# Nanobody design against a TfoX/Sxy family protein

Target, a TfoX/Sxy family protein from Algiphilus sp. (possibly one domain of it): MNADLQFAQLVADQLSEWAPIRPRRMFGGVGLFREGRMFALVYDGALYFKCNAQNAAAFDAVQAPAFCYHRQGRTIALSYRQAPEAAIDDADDLRGWADHAWRAALSKSHDTN

Starting nanobody: QVKLEESGGGLVQAGGSLRLSCAASGSLSSFNGVGWFRQAPGKEREFVADIRIGDGKTYYADSVKGRFTIYRDNYKNTVYLQMNSLKPEDTAVYYCNAVDVSRAREYWGQGTQVTVSS

A model of the two together, with the target as the first chain:
């Protein structure tokens, strides 16, 4: 069993009272989807939530790293930020982060286009 | 709107080969990854393989490693799944999937049937 998939399933289980969440393997990580939209991802043991202007300040306050990948000799930062470790340990806190990430996933994305 | 169209499915004898194609209406370079899932009757859709567009790194389900190869054509908007040493257990509808992480979107094709006879 892939460790990132196991972690993603744990996160999905903790969020089950918030919404049905489908973990899906993708290009070396695991996407977390609600209603066909990705609001979070797990990669290399870390959980990342979709961010926008409305939730960026909370991530900035804890200096959360952005999810990055390498493309054509460049590092590309995506609009996903690492969840605080404490959020993973508290289901109510996790739901709050997930809800803001979901709202970001529903909004029009202007951050990479 | 991005549209994905699978082709290359069909009936093949065990031990045979097929190559599936996934053509995208937009540029593949706008996705983070493109890959294949499959669904056999009465089972959940399962991951088969995908390719990370940025660096070409590939990932496979354990059940297909060494038999299936995923790759893209640099000049075409197409990702291929070469399936060798096919087994009856590979019988399924194969779906192309593309993921745009920045836009929080995924796209699915309509599927192509692969049937492997014993």
């Amino acid at each position: 069993m892939n460790a990132d998939l196991q972690f993603a399933q744990l996160v999905a289980d903790q969020l089950s009272e918030w919404a049905p969440i489908r973990p899906r393997r993708m290009f070396g990580g695991v996407g977390l989807f609600r209603e066909g939209r990705m609001f979070a991802l797990v990669y290399d043991g870390a959980l990342y939530f979709k961010c926008n202007a409305q939730n960026a300040a909370a991530f900035d306050a804890v200096q959360a790293p952005a999810f990055c990948y390498h493309r054509q000799g460049r590092t590309i930062a995506l609009s996903y930020r690492q969840a605080p470790e404490a959020a993973i340990d508290d289901a109510d806190d996790l739901r709050g982060w997930a809800d803001h990430a979901w709202r970001a996933a529903l909004s029009k994305s202007h951050d990479t286009n | 709107q991005v549209k994905l169209e699978e082709s290359g499915g069909g009936l093949v004898q065990a031990g045979g080969s097929l190559r599936l194609s996934c053509a995208a209406s937009g540029s593949l370079s706008s996705f983070n990854g493109v890959g294949w899932f499959r669904q056999a009757p009465g089972k959940e859709r399962e991951f088969v393989a995908d390719i990370r567009i940025g660096d070409g790194k590939t990932y496979y389900a354990d059940s297909v490693k060494g038999r299936f190869t995923i790759y893209r054509d640099n000049y075409k908007n197409t990702v291929y799944l070469q399936m060798n040493s096919l087994k009856p257990e590979d019988t399924a509808v194969y779906y192309c999937n593309a993921v745009d992480v920045s836009r929080a979107r995924e796209y699915w094709g309509q599927g192509t049937q692969v049937t492997v006879s014993s």

The site centers on the target's F27 loop, which all three binder CDRs touch. Target R24 and R25 meet the framework, while CDR3 reaches target F33, M38 and K50. All structures and binding outcomes here are predicted; none is measured.

Numbering is sequential along each chain. Mutations are always in the binder, and each variant is compared with the parent sequence, the best design so far.

## The CDR2 and CDR3 loops

The first variant is D55->L/R103->D. D55 grazes target H70, and R103 grazes target S109 and N113. Predicted binding is improved, and both mutations are kept. The pose shifts: D103 gains a backbone hydrogen bond with target R37, and binder E106 one with target G36. L55 has no steady contact. Removing a positive charge near R37 may help, though neither mutation is isolated.

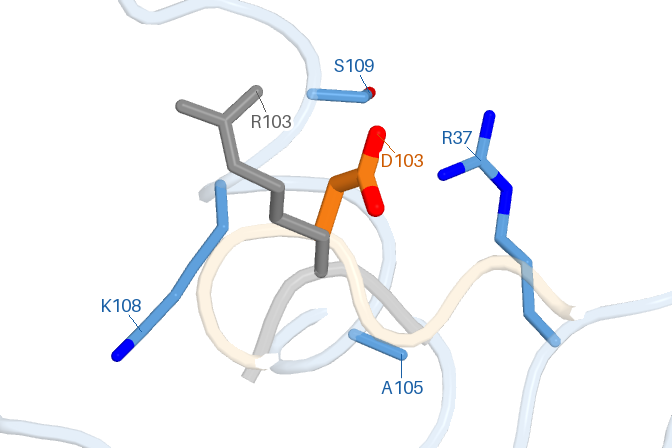
R103->D near target R37 and S109, with the old binder laid onto the new pose; old side chains are gray, new ones orange and target residues blue. Dashes in these pictures mark polar contacts in a single prediction; only those that persist from model to model count as bonds in the text.

N97->Q/S102->E/D103->L alters light contacts with target R24 and K108, along with the D103 bond to target R37. Predicted binding is reduced, and no reliable pose emerges. Losing the aspartate is one possible cause.

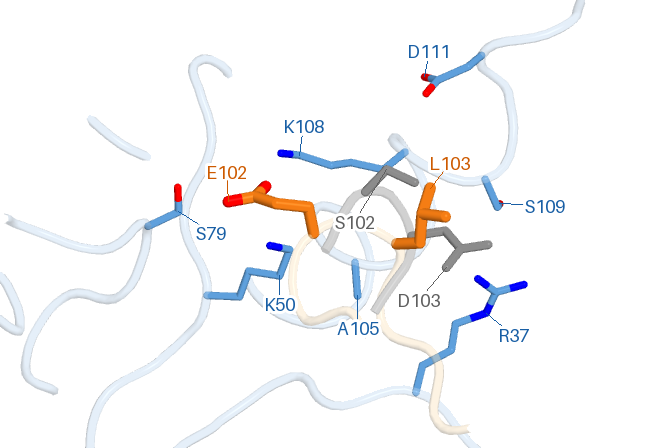
S102->E/D103->L laid onto the parent pose, near target R37, K50 and K108.

In R52->D/V101->Y/D103->E, R52 starts against target F27, V101 lacks a steady partner, and D103 bonds to target R37. Predicted binding is greatly reduced, with no trustworthy pose. A carboxylate may be a poor neighbor for the F27 ring.

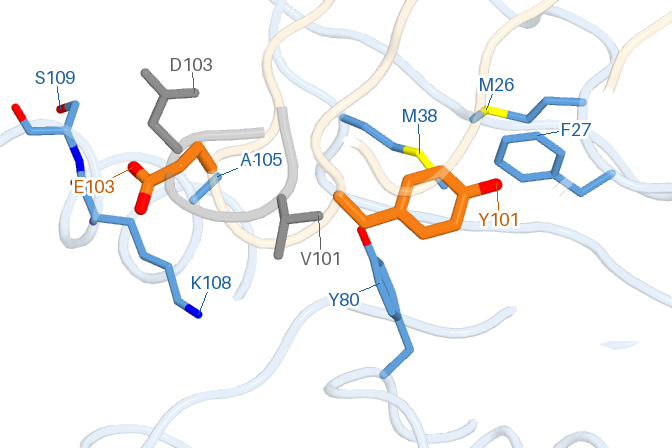
V101->Y/D103->E laid onto the parent pose, near target M38, Y80 and S109.

## Around target F27 and R24

D50->V/R52->E/E106->A replaces two residues touching target F27, of which D50 also hydrogen-bonds to its backbone, and the E106 that salt-bridges to target R24. The result is greatly reduced predicted binding and an unresolved pose. Valine and alanine cannot supply those polar side-chain bonds, a likely cost.

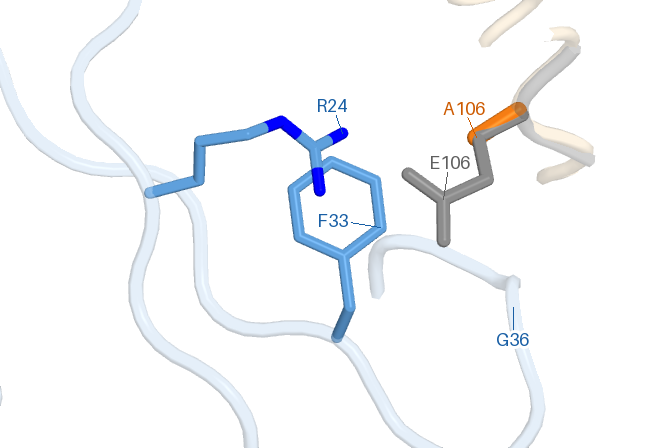
E106->A laid onto the parent pose, near target R24, F33 and G36.

Next is N32->L/R105->Y. N32 rests on target F27, and R105 lies against the like-charged target R37. Predicted binding is reduced. Easing charge repulsion might be expected to help, but without a dependable pose the loss is unexplained.

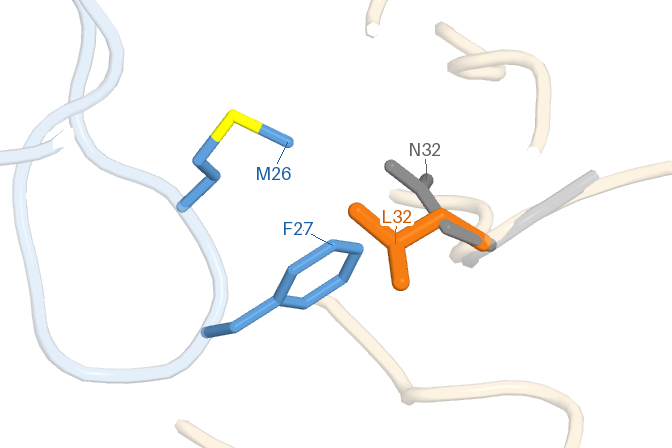
N32->L laid onto the parent pose, near target M26 and F27.

N97->F changes only a residue that brushes target R24. Predicted binding is greatly improved, and F97 joins the parent sequence. Its ring lies against target R24 and F33, probably filling space that asparagine leaves open.

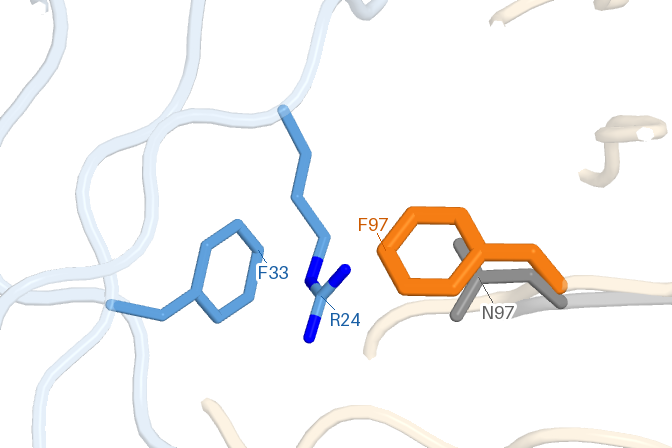
N97->F with target R24 and F33.

D50->Y/L55->W enlarges D50, which touches target M26 and bonds to the F27 backbone, and L55, which has no regular contact. Predicted binding is sharply reduced, and the binder cannot be placed with confidence. Tyrosine may crowd the loop that aspartate holds.

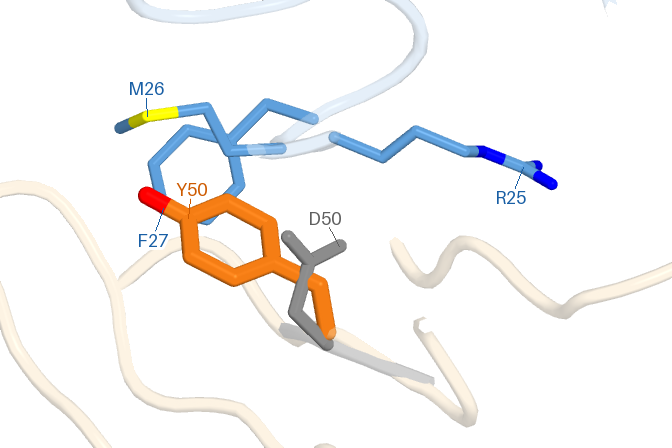
D50->Y laid onto the parent pose, near target R25, M26 and F27.

R52->M/Y59->W changes two neighbors of target F27; Y59 also touches target G28. With this pair, predicted binding is improved, and both carry forward. M52 reaches target F27, Y69 and L78, a greasy cluster that plausibly suits methionine, while W59 keeps the tyrosine's contacts. Binder L55 now engages target R71, R74 and I76.

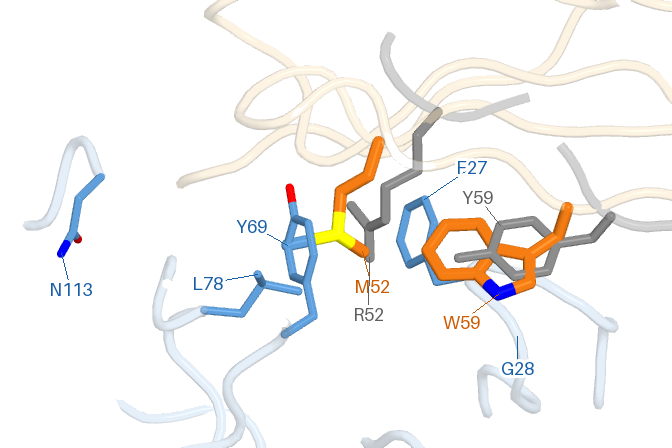
R52->M/Y59->W with target F27, G28, Y69 and L78.

## The target strand from Y69 to I76

L55 now lies along this stretch, with backbone bonds to target Y69 and R71, and S102 has a backbone bond to target K50. Under L55->H/S102->K, predicted binding is reduced. H55 touches only target R71 and I76, while K102 keeps its bond. Histidine seems to fit the strand less well, and lysine may also be repelled by K50.

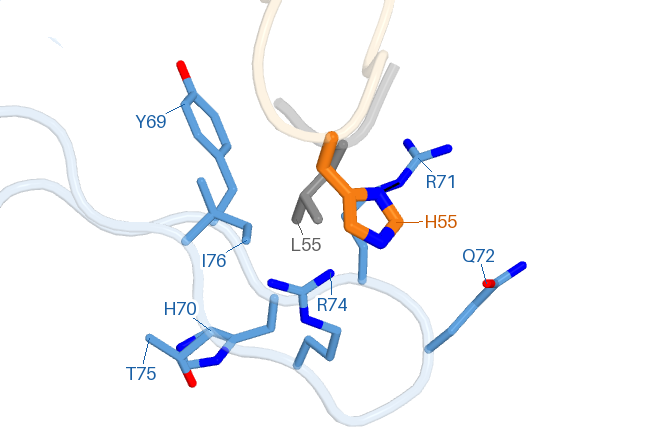
L55->H with target Y69, R71, R74 and I76.

L55->D alone replaces the same leucine along the strand. Predicted binding is reduced. D55 touches only target R71, and binder V101 and S102 lose their bonds to target K50. Despite the nearby arginines, this surface appears to favor nonpolar packing over an opposite charge.

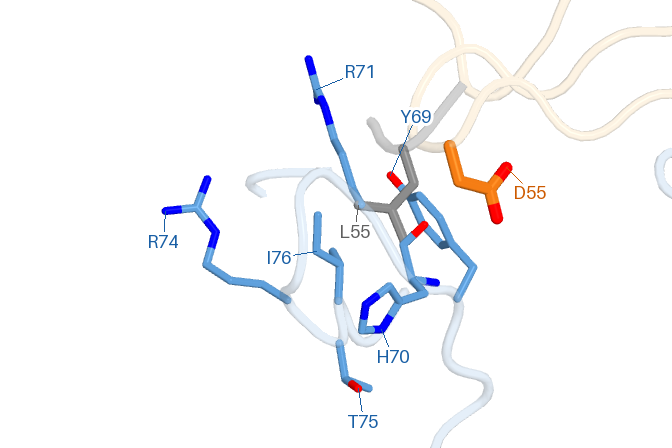
L55->D with target Y69, R71, R74 and I76.

## CDR1 and the tip of CDR3

N32->I/F97->N/S102->F changes N32 on target F27 and L78, F97 on target R24, M26 and F33, and S102 at target K50. Predicted binding is improved, so all three enter the parent sequence. I32 keeps the same partners and may suit them better, being nonpolar. F102 retains the backbone bond and adds contact with target K108. N97 merely grazes target M26, so the other mutations presumably outweigh the lost ring.

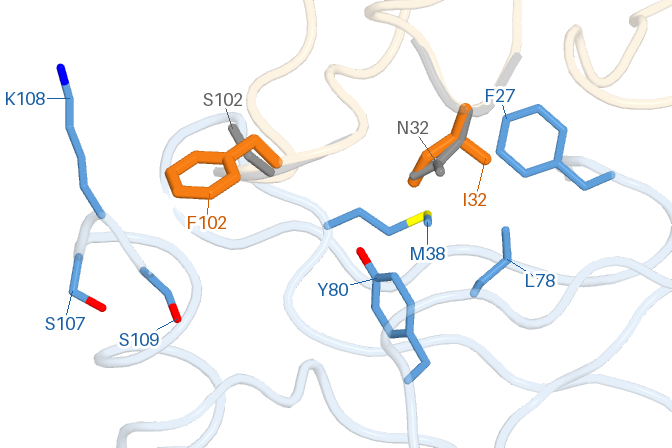
N32->I/S102->F with target F27, L78 and K108.

For I32->L/G56->P/F102->R, the old contacts are I32 with target F27 and L78, G56 faintly with target R71, and F102 with target K50 and K108. Predicted binding is greatly reduced. L32 loses L78, R102 hardly reaches K50, and binder L55 loses its backbone bonds. Proline may distort CDR2, and arginine adds positive charge beside lysines.

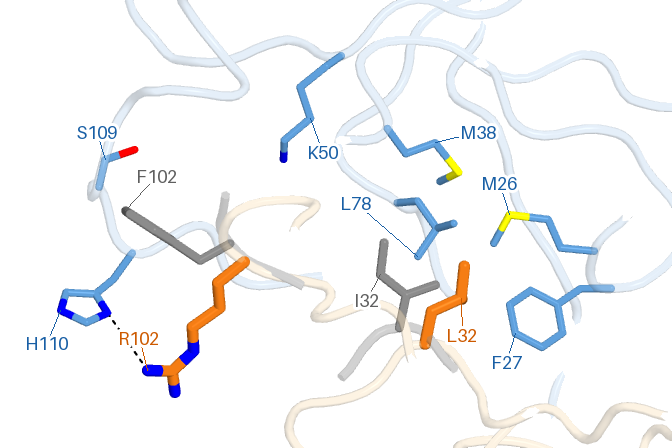
I32->L/F102->R with target F27, K50 and L78.

I32->F/D103->L enlarges the residue on target F27 and L78 and removes the aspartate salt-bridged to target R37. Here predicted binding is strongly reduced, and the pose shifts. F32 meets target F27 and Y69, L103 moves to target M38, L78 and Y80, and CDR2 loses contacts with Y69. The new packing apparently cannot make up for those losses.

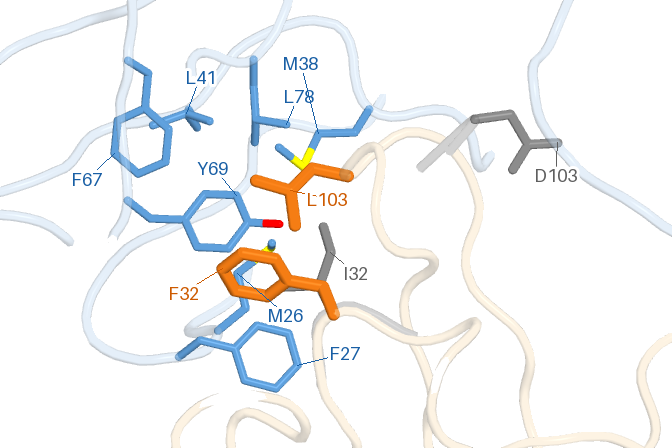
I32->F/D103->L near target F27, M38 and L78, with the old binder laid onto the new pose.

## Backbone contacts in CDR2 and CDR3

L55->D/A104->G alters the leucine on the target strand and the alanine that touches target M38 and pairs with its backbone. Predicted binding is reduced. D55 retains only target Y69, while G104 keeps the backbone bond but loses the packing. The aspartate's earlier cost suggests it contributes here too.

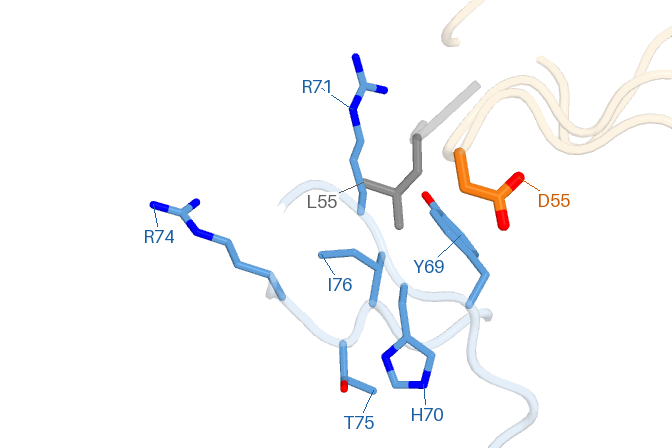
L55->D with target Y69, R71, T75 and I76.

In G33->R/G54->T/E106->Q, G33 initially skims target F27, G54 has a backbone bond to target Y69, and E106 pairs with target R24. Predicted binding is greatly reduced, leaving no credible pose. The glycine sites may lack room, and neutral glutamine cannot form the salt bridge.

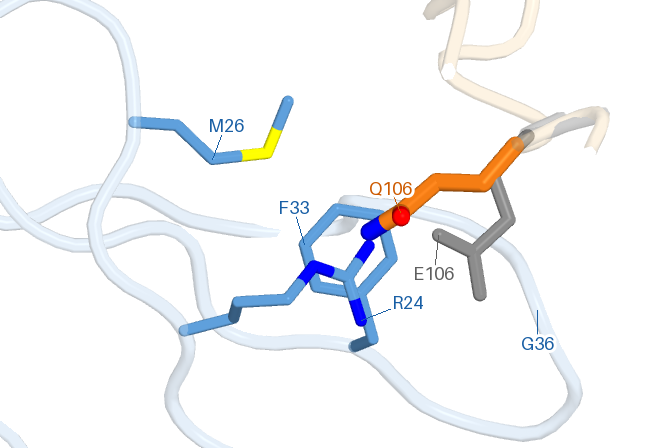
E106->Q laid onto the parent pose, near target R24, F33 and G36.

L55->I/W59->F/F102->Q changes L55 on the strand, W59 on target F27 and G28, and F102 at target K50 and K108. Predicted binding is essentially unchanged, and the parent sequence stays. I55 holds target Y69, R71 and I76, F59 keeps both partners, and Q102 keeps the K50 bond. Preserving these contacts seems sufficient, though opposing effects could cancel.

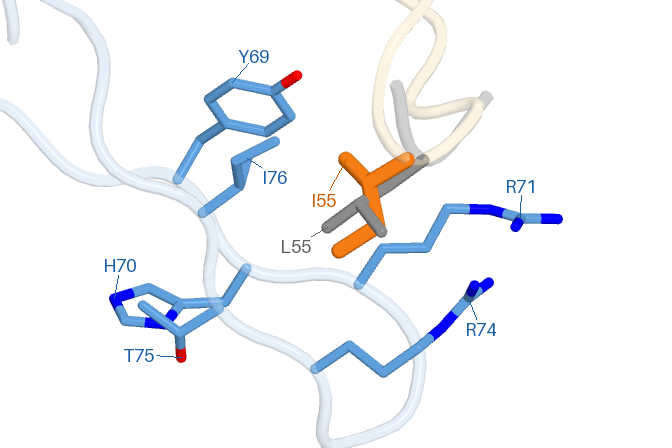
L55->I with target Y69, R71 and I76.

I53->V/N97->Y replaces residues in faint contact with target Y69 and M26, respectively. Predicted binding is greatly reduced. V53 has no steady contact, Y97 only skims target R25, M26 and F27, and binder V101 loses its bond to target K50. Tyrosine does not reproduce the earlier phenylalanine's packing, but the contacts do not explain so large a loss.

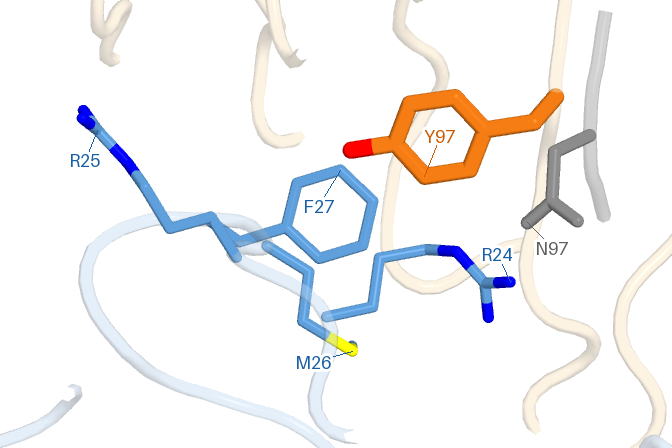
N97->Y with target R24, R25, M26 and F27.

G56->S/A104->F enlarges G56, which brushes target R71, and A104, which sits on target M38. The outcome is greatly reduced predicted binding. S56 gains a backbone bond to R71, and F104 adds target K50, L78 and Y80. However, binder I32 loses L78, and binder G54 and L55 lose their bonds to target Y69. The added bulk may push the other loops out of place.

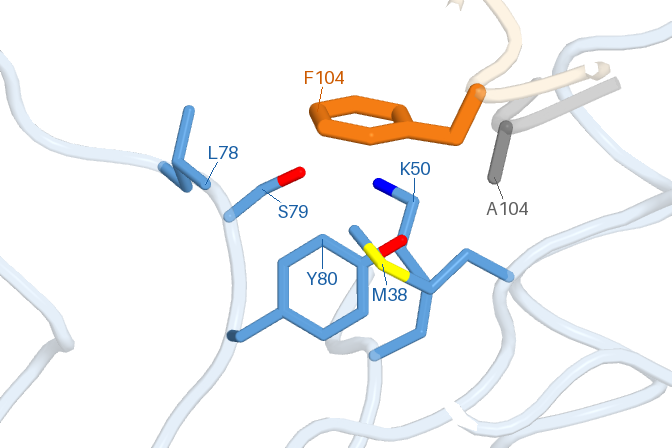
A104->F with target M38, K50, L78 and Y80.

## What the target wants

The best design carries N32->I/R52->M/D55->L/Y59->W/S102->F/R103->D. Its modelled interface is confident, and predicted binding is greatly improved over the start.

Final sequence: QVKLEESGGGLVQAGGSLRLSCAASGSLSSFIGVGWFRQAPGKEREFVADIMIGLGKTWYADSVKGRFTIYRDNYKNTVYLQMNSLKPEDTAVYYCNAVDVFDAREYWGQGTQVTVSS

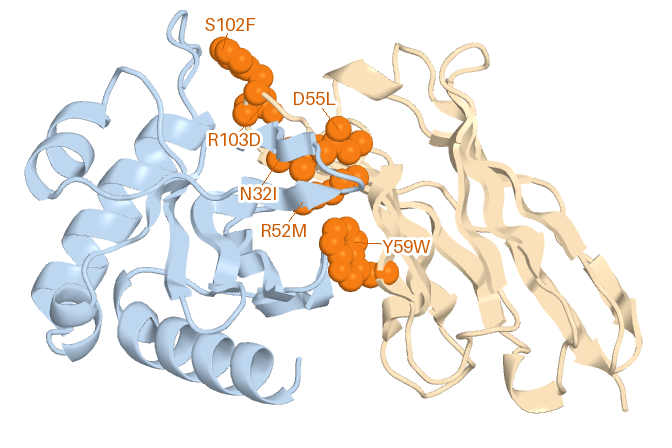
The final complex, with the target pale blue, the binder pale orange and side chains that differ from the start as orange spheres.

The predictions favor nonpolar cover around target F27, Y69 and L78: isoleucine at binder position 32, methionine at 52 and an aromatic at 59. Position 55 suits leucine, or probably isoleucine, along the target strand. Phenylalanine at 97 improves predicted binding in an earlier parent but is untested alone in the final design.

They also favor keeping the acidic residues: binder D50 for the target F27 backbone, D103 for target R37 and E106 for target R24. Position 102 bonds to target K50 through its backbone and appears to accept phenylalanine or glutamine, while alanine at 104 fits against target M38.

The predictions argue against aspartate at 55 and, less certainly, against charge at 102, acids at 52, leucine or phenylalanine at 32, bulk at 104 and replacing the glycines at 33, 54 and 56. Apart from the results for D55 and F97, these preferences rest on combined mutations and remain inferences.